How do you grip a surface where greasy rings lie among charged side chains and exposed backbone? A binder has to cover the nonpolar parts without stranding polar groups away from water. That is the problem posed by our target, a transcriptional regulator from Gammaproteobacteria, and our binder is a nanobody. All structures and outcomes here are a model's predictions, plausible but unverified by experiment.

The target: MSITALDKAISNCNGQTALAERINQLSKKTKKLKQSNIFKWRQLGAVPAAWVLDVEIASGVPCWELRPDIYPPERFKYKTSFYLS

The starting nanobody: QLQLVESGGGLVQAGGSMRLSCAASGFIYNYNMGWHRQAPGKQRELVAKIWGGNPEYDDSVKGRFTISRDNTKNTVYLQMNSLKVEDTAVYYCAAQRYRGGLPTVYWGQGTQVTVSS

Modelled complex:
């Protein structure tokens, strides 16, 4: 499940390098990610907990898809989005 | 608040082409940008969306419409080719993002596209 969501995030940004760069542009963290960080996350099959919300804002993949063990989807049911109307 | 302003709509003959623009009041690179349309008496439907450089299309417009974005101009485009009378609708620009799992959506005012035969 989380590997599929990470692959969607990578695809939305057109690659692992582009995802890392986009996170670096948007994140307040001082650590700068490289392609190799994203590659390791994919090998491990999960986005690290500390980076889930950064991946969400950078890629548009919501946190409850990236890490449902941390952000259970049932807590995030919403009345409106442009996918729902 | 992000404001979206569409332009480029009008009257076109079937088989023709038209390009819509959506100018945003702020940075769009962290938004899922999209175009929806609403024909008279119908519900608003998604036409195309783009995250970064990765577009997705409704089956009814695949191969005819192209969504693109210019993040330096905070502008999104919809190039519409091989237009059909069925494409007649008000076209709306939308911007969506998740923040902490919460969706936020902004809509433009819409621009009329009329395709005559």

Numbering runs sequentially along each chain, with no antibody scheme. Residues are the nanobody's unless marked as the target's. Each round mutates the best design so far, the baseline.

## Round 1: N32L/W51F/L102Y

N32 in CDR1 has no steady partner, W51 in CDR2 covers target N12, A58, S59 and G60, and L102 in CDR3 meets target Y78. Is predicted binding worse or better with N32L/W51F/L102Y?

Far better, and this becomes the baseline. L32 reaches target F82 and Y83, F51 covers the same patch without tryptophan's hydrogen bond, and Y102 moves to target F76. Leucine against aromatic rings plausibly helps, though the credit can't be divided.

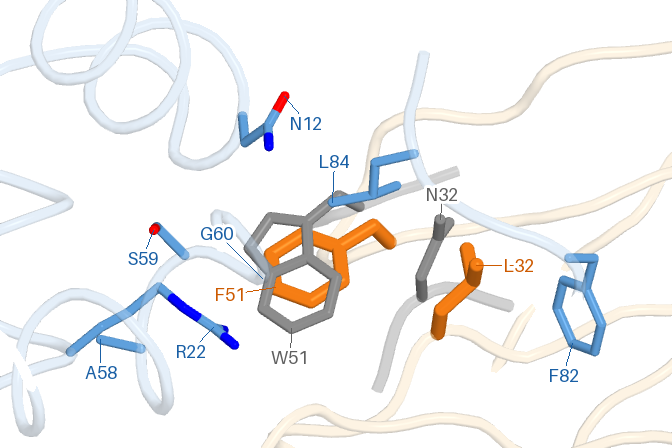
W51F and N32L near target N12, S59 and F82, with old side chains gray, new ones orange and target residues blue. Throughout, dashed lines are the polar contacts of just the one model drawn; the text counts only contacts that most of the models share.

## Round 2: G34Q/K49R

G34 makes no lasting contact, and K49 grazes target Y83 and S85. Should G34Q/K49R be considered a gain-of-binding variant?

No, it is predicted to lose binding. Q34 reaches target L84 and R49 leans on target Y83, but N54 loses its hydrogen bond to target N14. The extra bulk may nudge CDR2 aside.

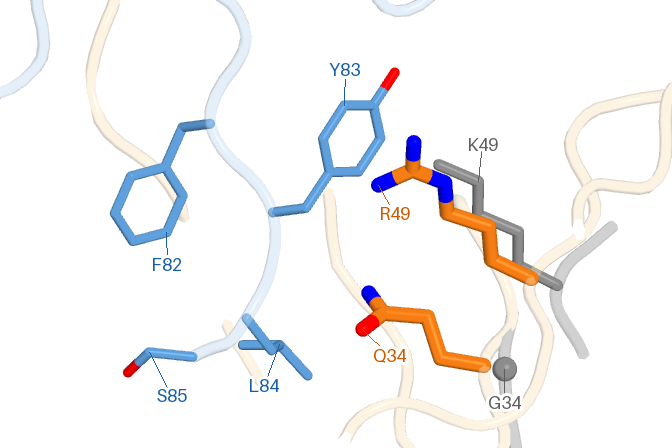
K49R and G34Q beside target Y83, L84 and S85.

## Round 3: I28T/Y29D/Y98F

I28 has no steady partner, Y29 hydrogen-bonds to target R22 and Q25, and Y98 in CDR3 lies against target E56, P62 and W64. Does I28T/Y29D/Y98F cost us anything?

No, modelled binding holds, and the baseline stays. F98 keeps those partners, T28 remains free and D29 only brushes target R22. Apparently neither the ring at 29 nor the hydroxyl at 98 is essential.

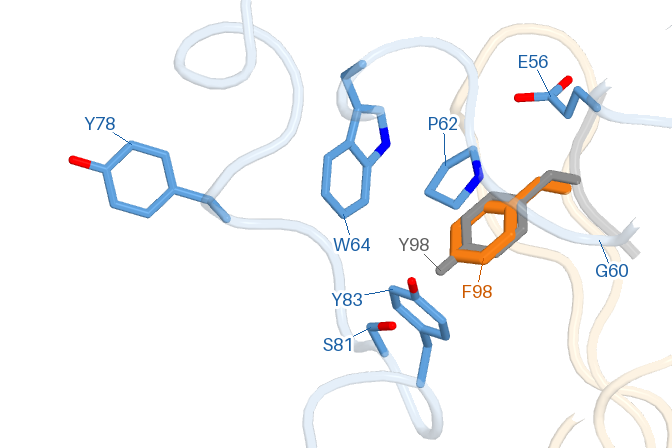
Y98F among target E56, P62 and W64.

## Round 4: F51W/N54T

F51 covers the patch around target S59, while N54 hydrogen-bonds to target N12 and N14. Is F51W/N54T an upgrade or a downgrade?

A large predicted downgrade. W51 regains its bond to the backbone of target S59 but leaves target A58, and T54 disengages. The restored bond seemingly can't pay for what CDR2 gives up.

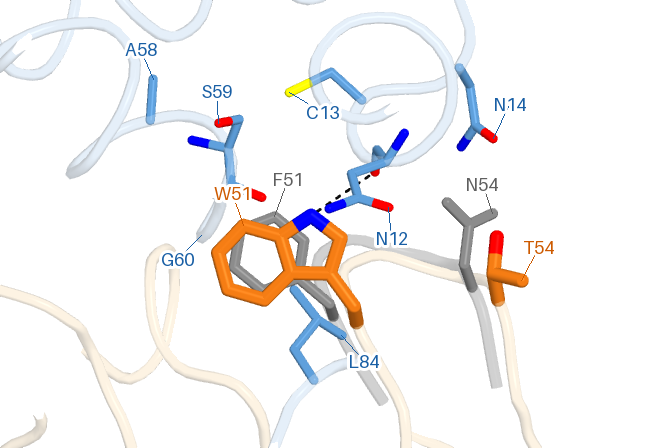
F51W and N54T near target N12, N14 and S59.

## Round 5: Y29D/M33I/F51N

Y29 rests on target R22, Q25 and L26, M33 has no regular contact, and F51 spans target N12 and A58 through G60. What should we expect from Y29D/M33I/F51N?

Probably weaker binding. All three new residues make only glancing contact, and N54's hydrogen bonds disappear. Asparagine is likely too small and polar to replace the ring.

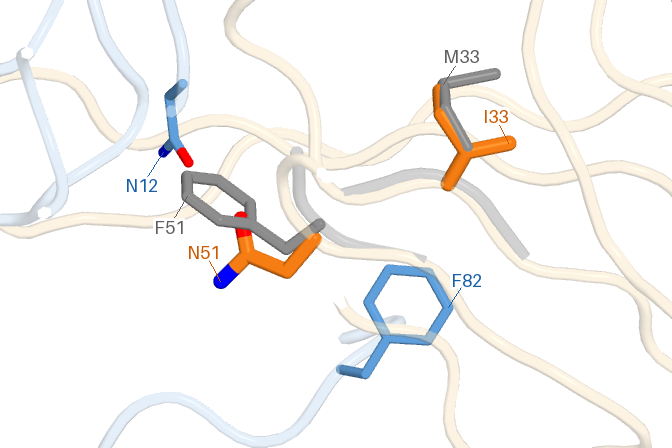
F51N and M33I near target N12 and F82, with the old binder laid onto the new pose.

## Round 6: L32I/F51M/Y98I

L32 touches target F82 and Y83, F51 the target's S59 patch, and Y98 target E56, P62 and W64. Does L32I/F51M/Y98I make the nanobody bind better?

No, computed binding is far worse. I32 shifts to target L84, M51 keeps only target N12 and S59, and I98 trades target P62 and W64 for target G60 and F82. All remain hydrophobic, which suggests that shape matters too.

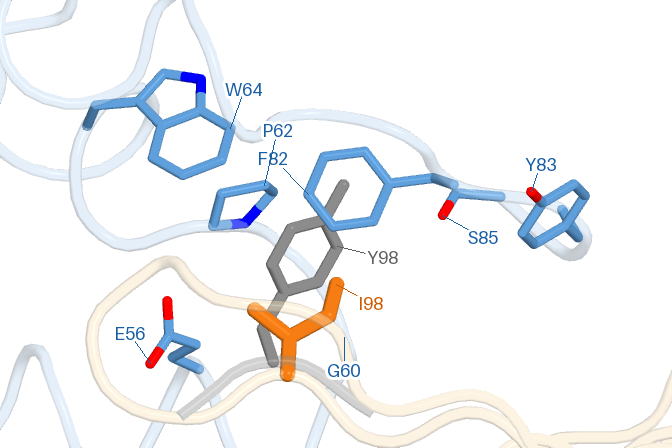
Y98I with target E56, P62, W64 and F82.

## Round 7: N30S/E56D/Y102S

N30 sits against target L26 and I57, the nanobody's own E56 skims target S85, and Y102 meets target F76. Is binding worse or better with N30S/E56D/Y102S?

Neither: the prediction is about level, so the baseline stands. S30 keeps target L26, D56 sits free and S102 hardly reaches target F76. R97 picks up target I57, perhaps compensating for the smaller side chains.

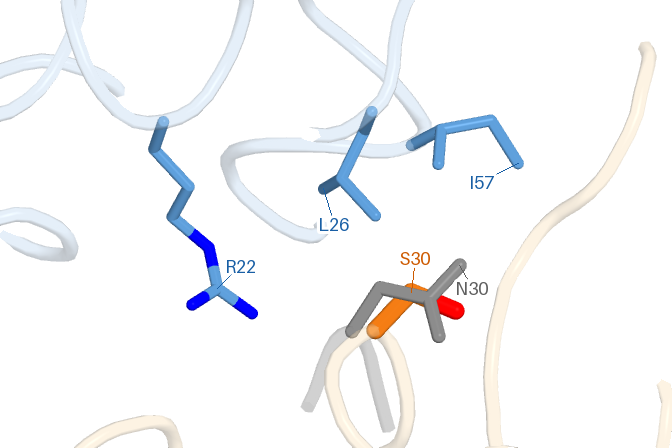
N30S near target R22, L26 and I57.

## Round 8: A95V/Y98F/G100E

In CDR3, A95 has no steady partner, Y98 lies on target P62 and W64, and G100's backbone hydrogen-bonds to target E56. Does A95V/Y98F/G100E count as a gain of binding?

No, the predicted loss is large, and the model finds no reliable placement. Y98F was tolerated in round 3, so suspicion falls on the others. Glutamate at 100 could both restrict the loop and repel target E56.

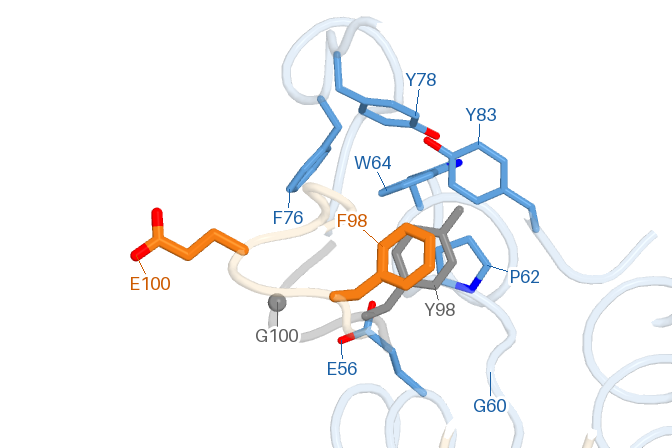
Y98F and G100E near target E56 and W64, with the variant laid onto the earlier design's pose.

## Round 9: F51Y/Q96V/P103V

F51 covers the target's S59 patch, Q96 bonds to the backbone of target F82, and P103 rests on target Y78. Do we pay anything for F51Y/Q96V/P103V?

Yes, modelled binding falls sharply. The pose is too uncertain for contacts to explain why, though a buried hydroxyl or a reshaped CDR3 could be responsible.

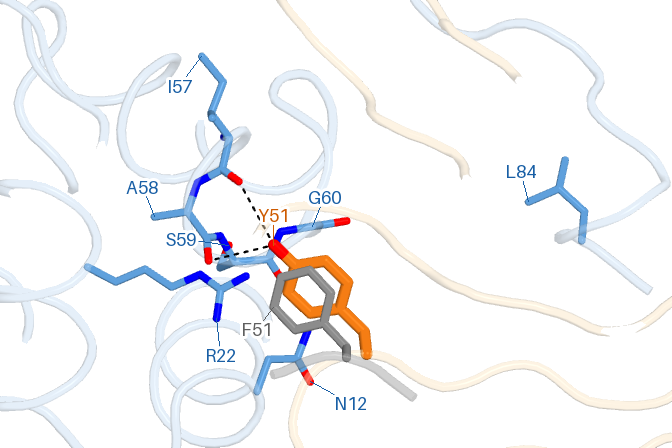
F51Y near target N12, A58, S59 and G60.

## Round 10: Y29G/F51W/N54S

Y29 holds target R22 and Q25, while F51 and N54 both engage target N12. Is Y29G/F51W/N54S a step up or down?

A long step down in predicted binding. W51 lands on target K8 and V61, S54 loses hold, and G29 merely grazes target N12. Trimming two contact residues while enlarging a third seems to displace the nanobody.

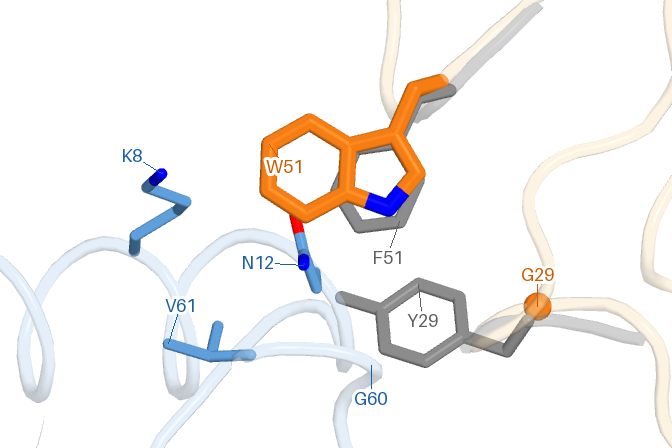
F51W and Y29G near target K8, N12 and V61, with the old binder laid onto the new pose.

## Round 11: Y29R/M33E/G101S

Y29 lies along target R22, M33 has no stable contact, and G101's backbone bonds to target E56. What would Y29R/M33E/G101S do to binding strength?

Probably weaken it greatly. No trustworthy pose emerges, so reasons are guesses: arginine may repel target R22, glutamate may disturb the fold, and serine may strain the glycine turn.

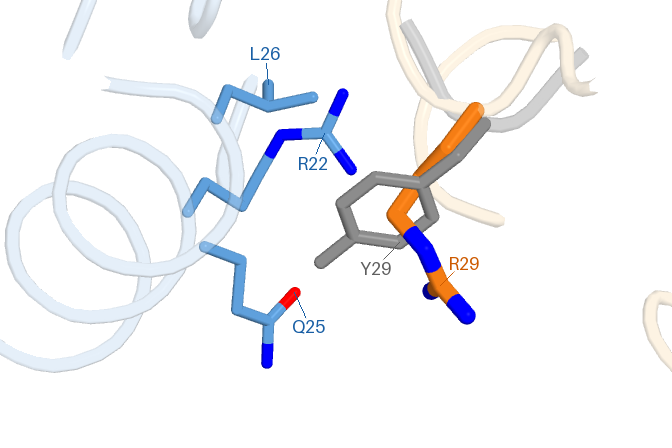
Y29R near target R22, Q25 and L26, with the variant laid onto the earlier design's pose.

## Round 12: Y29L/Q96L/Y98F

Y29 bonds to target R22 and Q25, Q96 to the backbone of target F82, and Y98 touches target E56, P62 and W64. Does Y29L/Q96L/Y98F improve binding?

Yes, predicted binding goes up, giving a new baseline. L29 stays on target R22, L96 nestles against target T80 and F82, and F98 adds target Y83. Framework L46 also joins target F82. Shedding polar groups plausibly lets a nonpolar cluster close around these target rings.

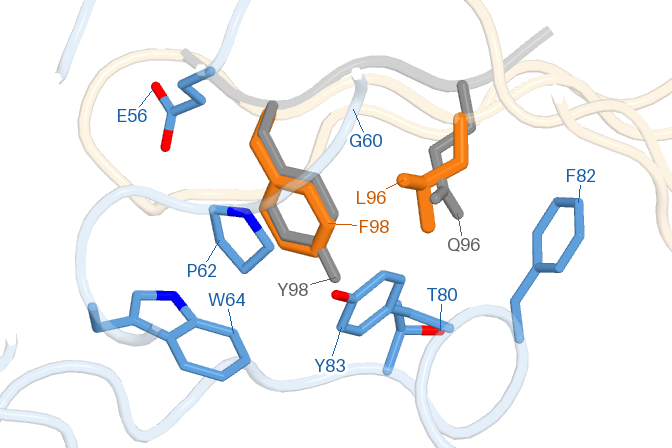
Y98F and Q96L among target W64, T80, F82 and Y83.

## Round 13: P55A/L96Q

P55 in CDR2 has no steady partner, while L96 touches target T80 and F82. Is binding worse or better with P55A/L96Q?

Far worse, the model predicts. A55 remains free, Q96 slides to target Y83 and L84, and both L32 and L46 leave target F82. A polar amide at 96 likely unsettles the cluster.

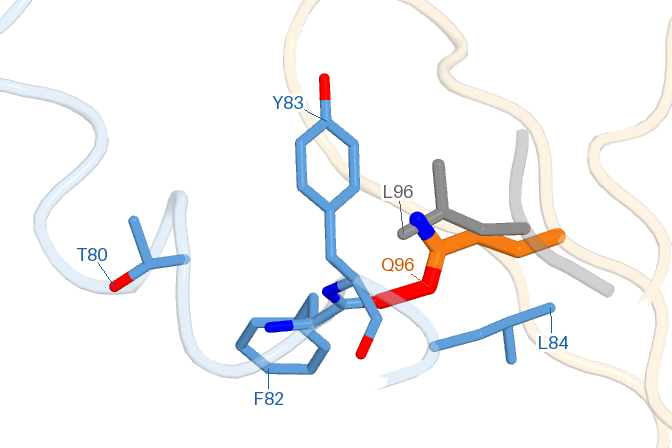
L96Q beside target T80, F82, Y83 and L84.

## Round 14: L29D/P55A

L29 leans on target R22, and P55 still has no partner. Should we call L29D/P55A a gain-of-binding variant?

Yes, it gains predicted binding and becomes the baseline. D29 makes a backbone hydrogen bond with target R22, while A55 stays uninvolved. A negative charge may suit that arginine, although no salt bridge appears. P55A's presence here also points to L96Q as the previous round's problem.

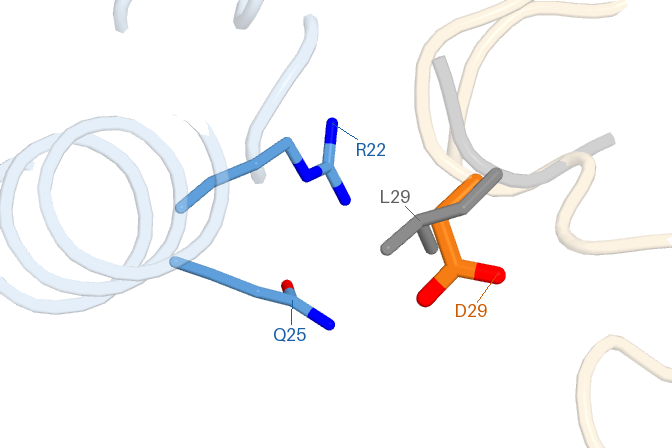
L29D near target R22 and Q25.

## Round 15: L32Y/M33F/F98L

L32 meets target F82 and Y83, M33 brushes target F82, and F98 spans target E56, P62, W64 and Y83. Does L32Y/M33F/F98L cost us binding?

Yes, a great deal in the model. Y32 leaves target Y83 and reaches target N12 and G60, F33 stays marginal, and L98 loses target W64. Position 32 may now be too bulky, and 98 too short.

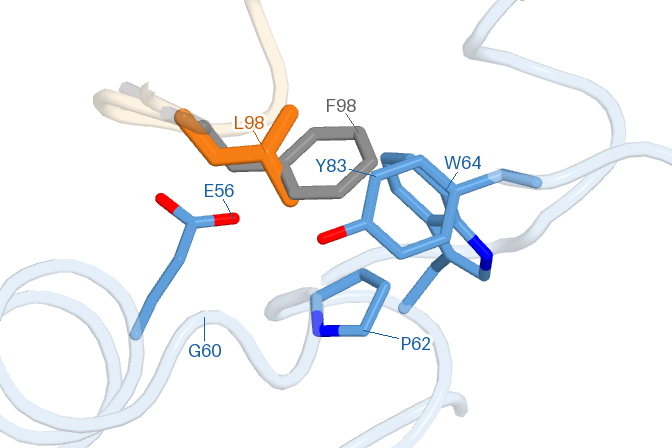
F98L among target E56, P62, W64 and Y83.

## Round 16: I28N/F51N/P103A

I28 is unengaged, F51 covers target N12, S59 and G60, and P103 touches target Y78 and T80. Is I28N/F51N/P103A an upgrade or a downgrade?

A steep predicted downgrade. N28 grazes target R22, N51 swaps the ring's packing for a bond to the backbone of target G60, and A103 loses target T80. The hydrogen bond appears a poor exchange for buried surface.

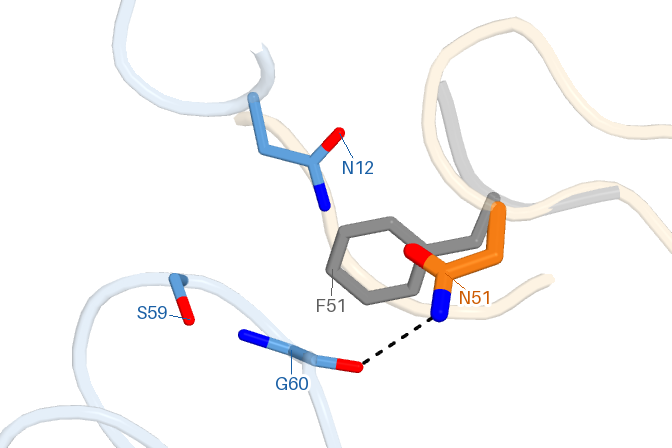
F51N near target N12, S59 and G60, with the old binder laid onto the new pose.

## Round 17: D29V/F51W/F98Y

D29 bonds to target R22, F51 covers the target's S59 patch, and F98 reaches from target W64 to target Y83. What, if anything, should D29V/F51W/F98Y do to binding?

Probably weaken it severely. V29 scarcely meets target R22, W51 keeps only target N12, and Y98 loses target Y83. The interface may have little room for larger aromatics.

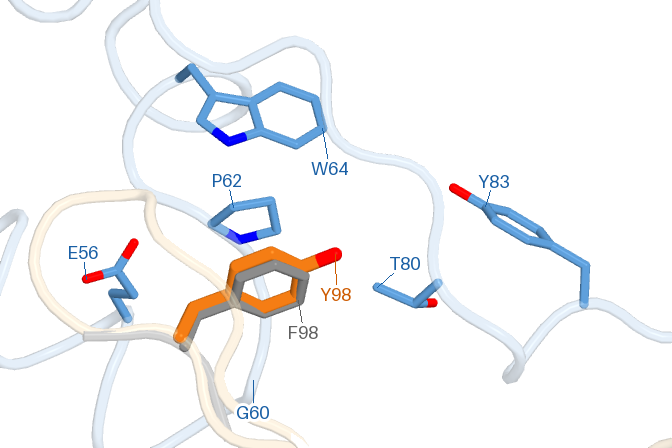
F98Y among target P62, W64 and Y83.

## Round 18: Y102F/V105D

Y102 rests on target F76, and V105 on target F82. Does Y102F/V105D make binding better?

No, it is predicted to bind worse. F102 adds target Y78, but D105 lets go of target F82. The likelier culprit is aspartate, whose charge prefers water to an aromatic face.

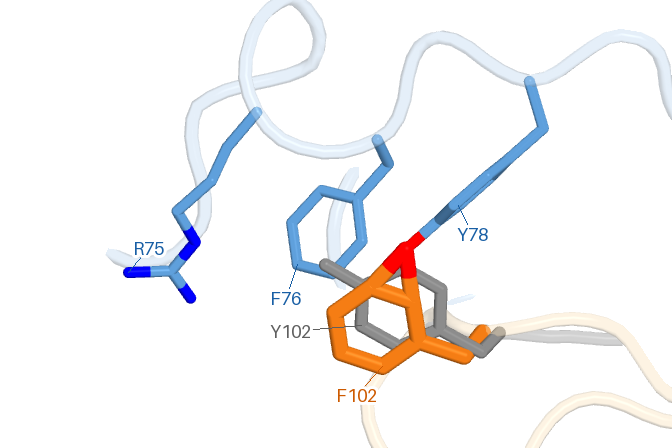
Y102F near target R75, F76 and Y78.

## What this target wants

The best design overall comes from round 14. It carries Y29D/N32L/W51F/P55A/Q96L/Y98F/L102Y and is predicted to bind far better than the start, with a confidently modelled interface.

Its sequence: QLQLVESGGGLVQAGGSMRLSCAASGFIDNYLMGWHRQAPGKQRELVAKIFGGNAEYDDSVKGRFTISRDNTKNTVYLQMNSLKVEDTAVYYCAALRFRGGYPTVYWGQGTQVTVSS

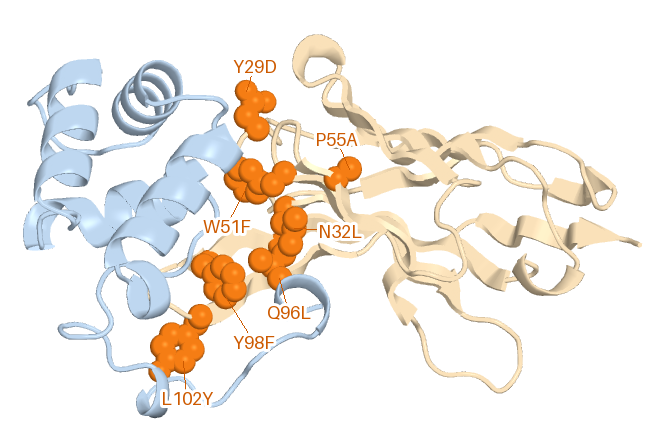
The final complex, with the target pale blue, the binder pale orange and side chains that differ from the start as orange spheres.

Because mutations came in groups, preferences at single positions are inferences. The predictions favor a nonpolar collar around target F82, built from L32, L96 and V105 with framework H36 and L46. They favor phenylalanine at 51, over target N12, S59 and G60, where every replacement came in a losing variant. Position 98 seems to need an aromatic ring against target P62 and W64, preferably phenylalanine.

Around that core, they favor keeping N54's amide near target S11 and N12, the glycines at 100 and 101 for backbone bonds to target E56, and P103 against target Y78. Positions 29, 30 and 102 look more forgiving, with aspartate a good option at 29.

The predictions argue against polar side chains in the collar, like charges facing target R22 or E56, and trading a well-fitted ring for extra bulk or a lone hydrogen bond.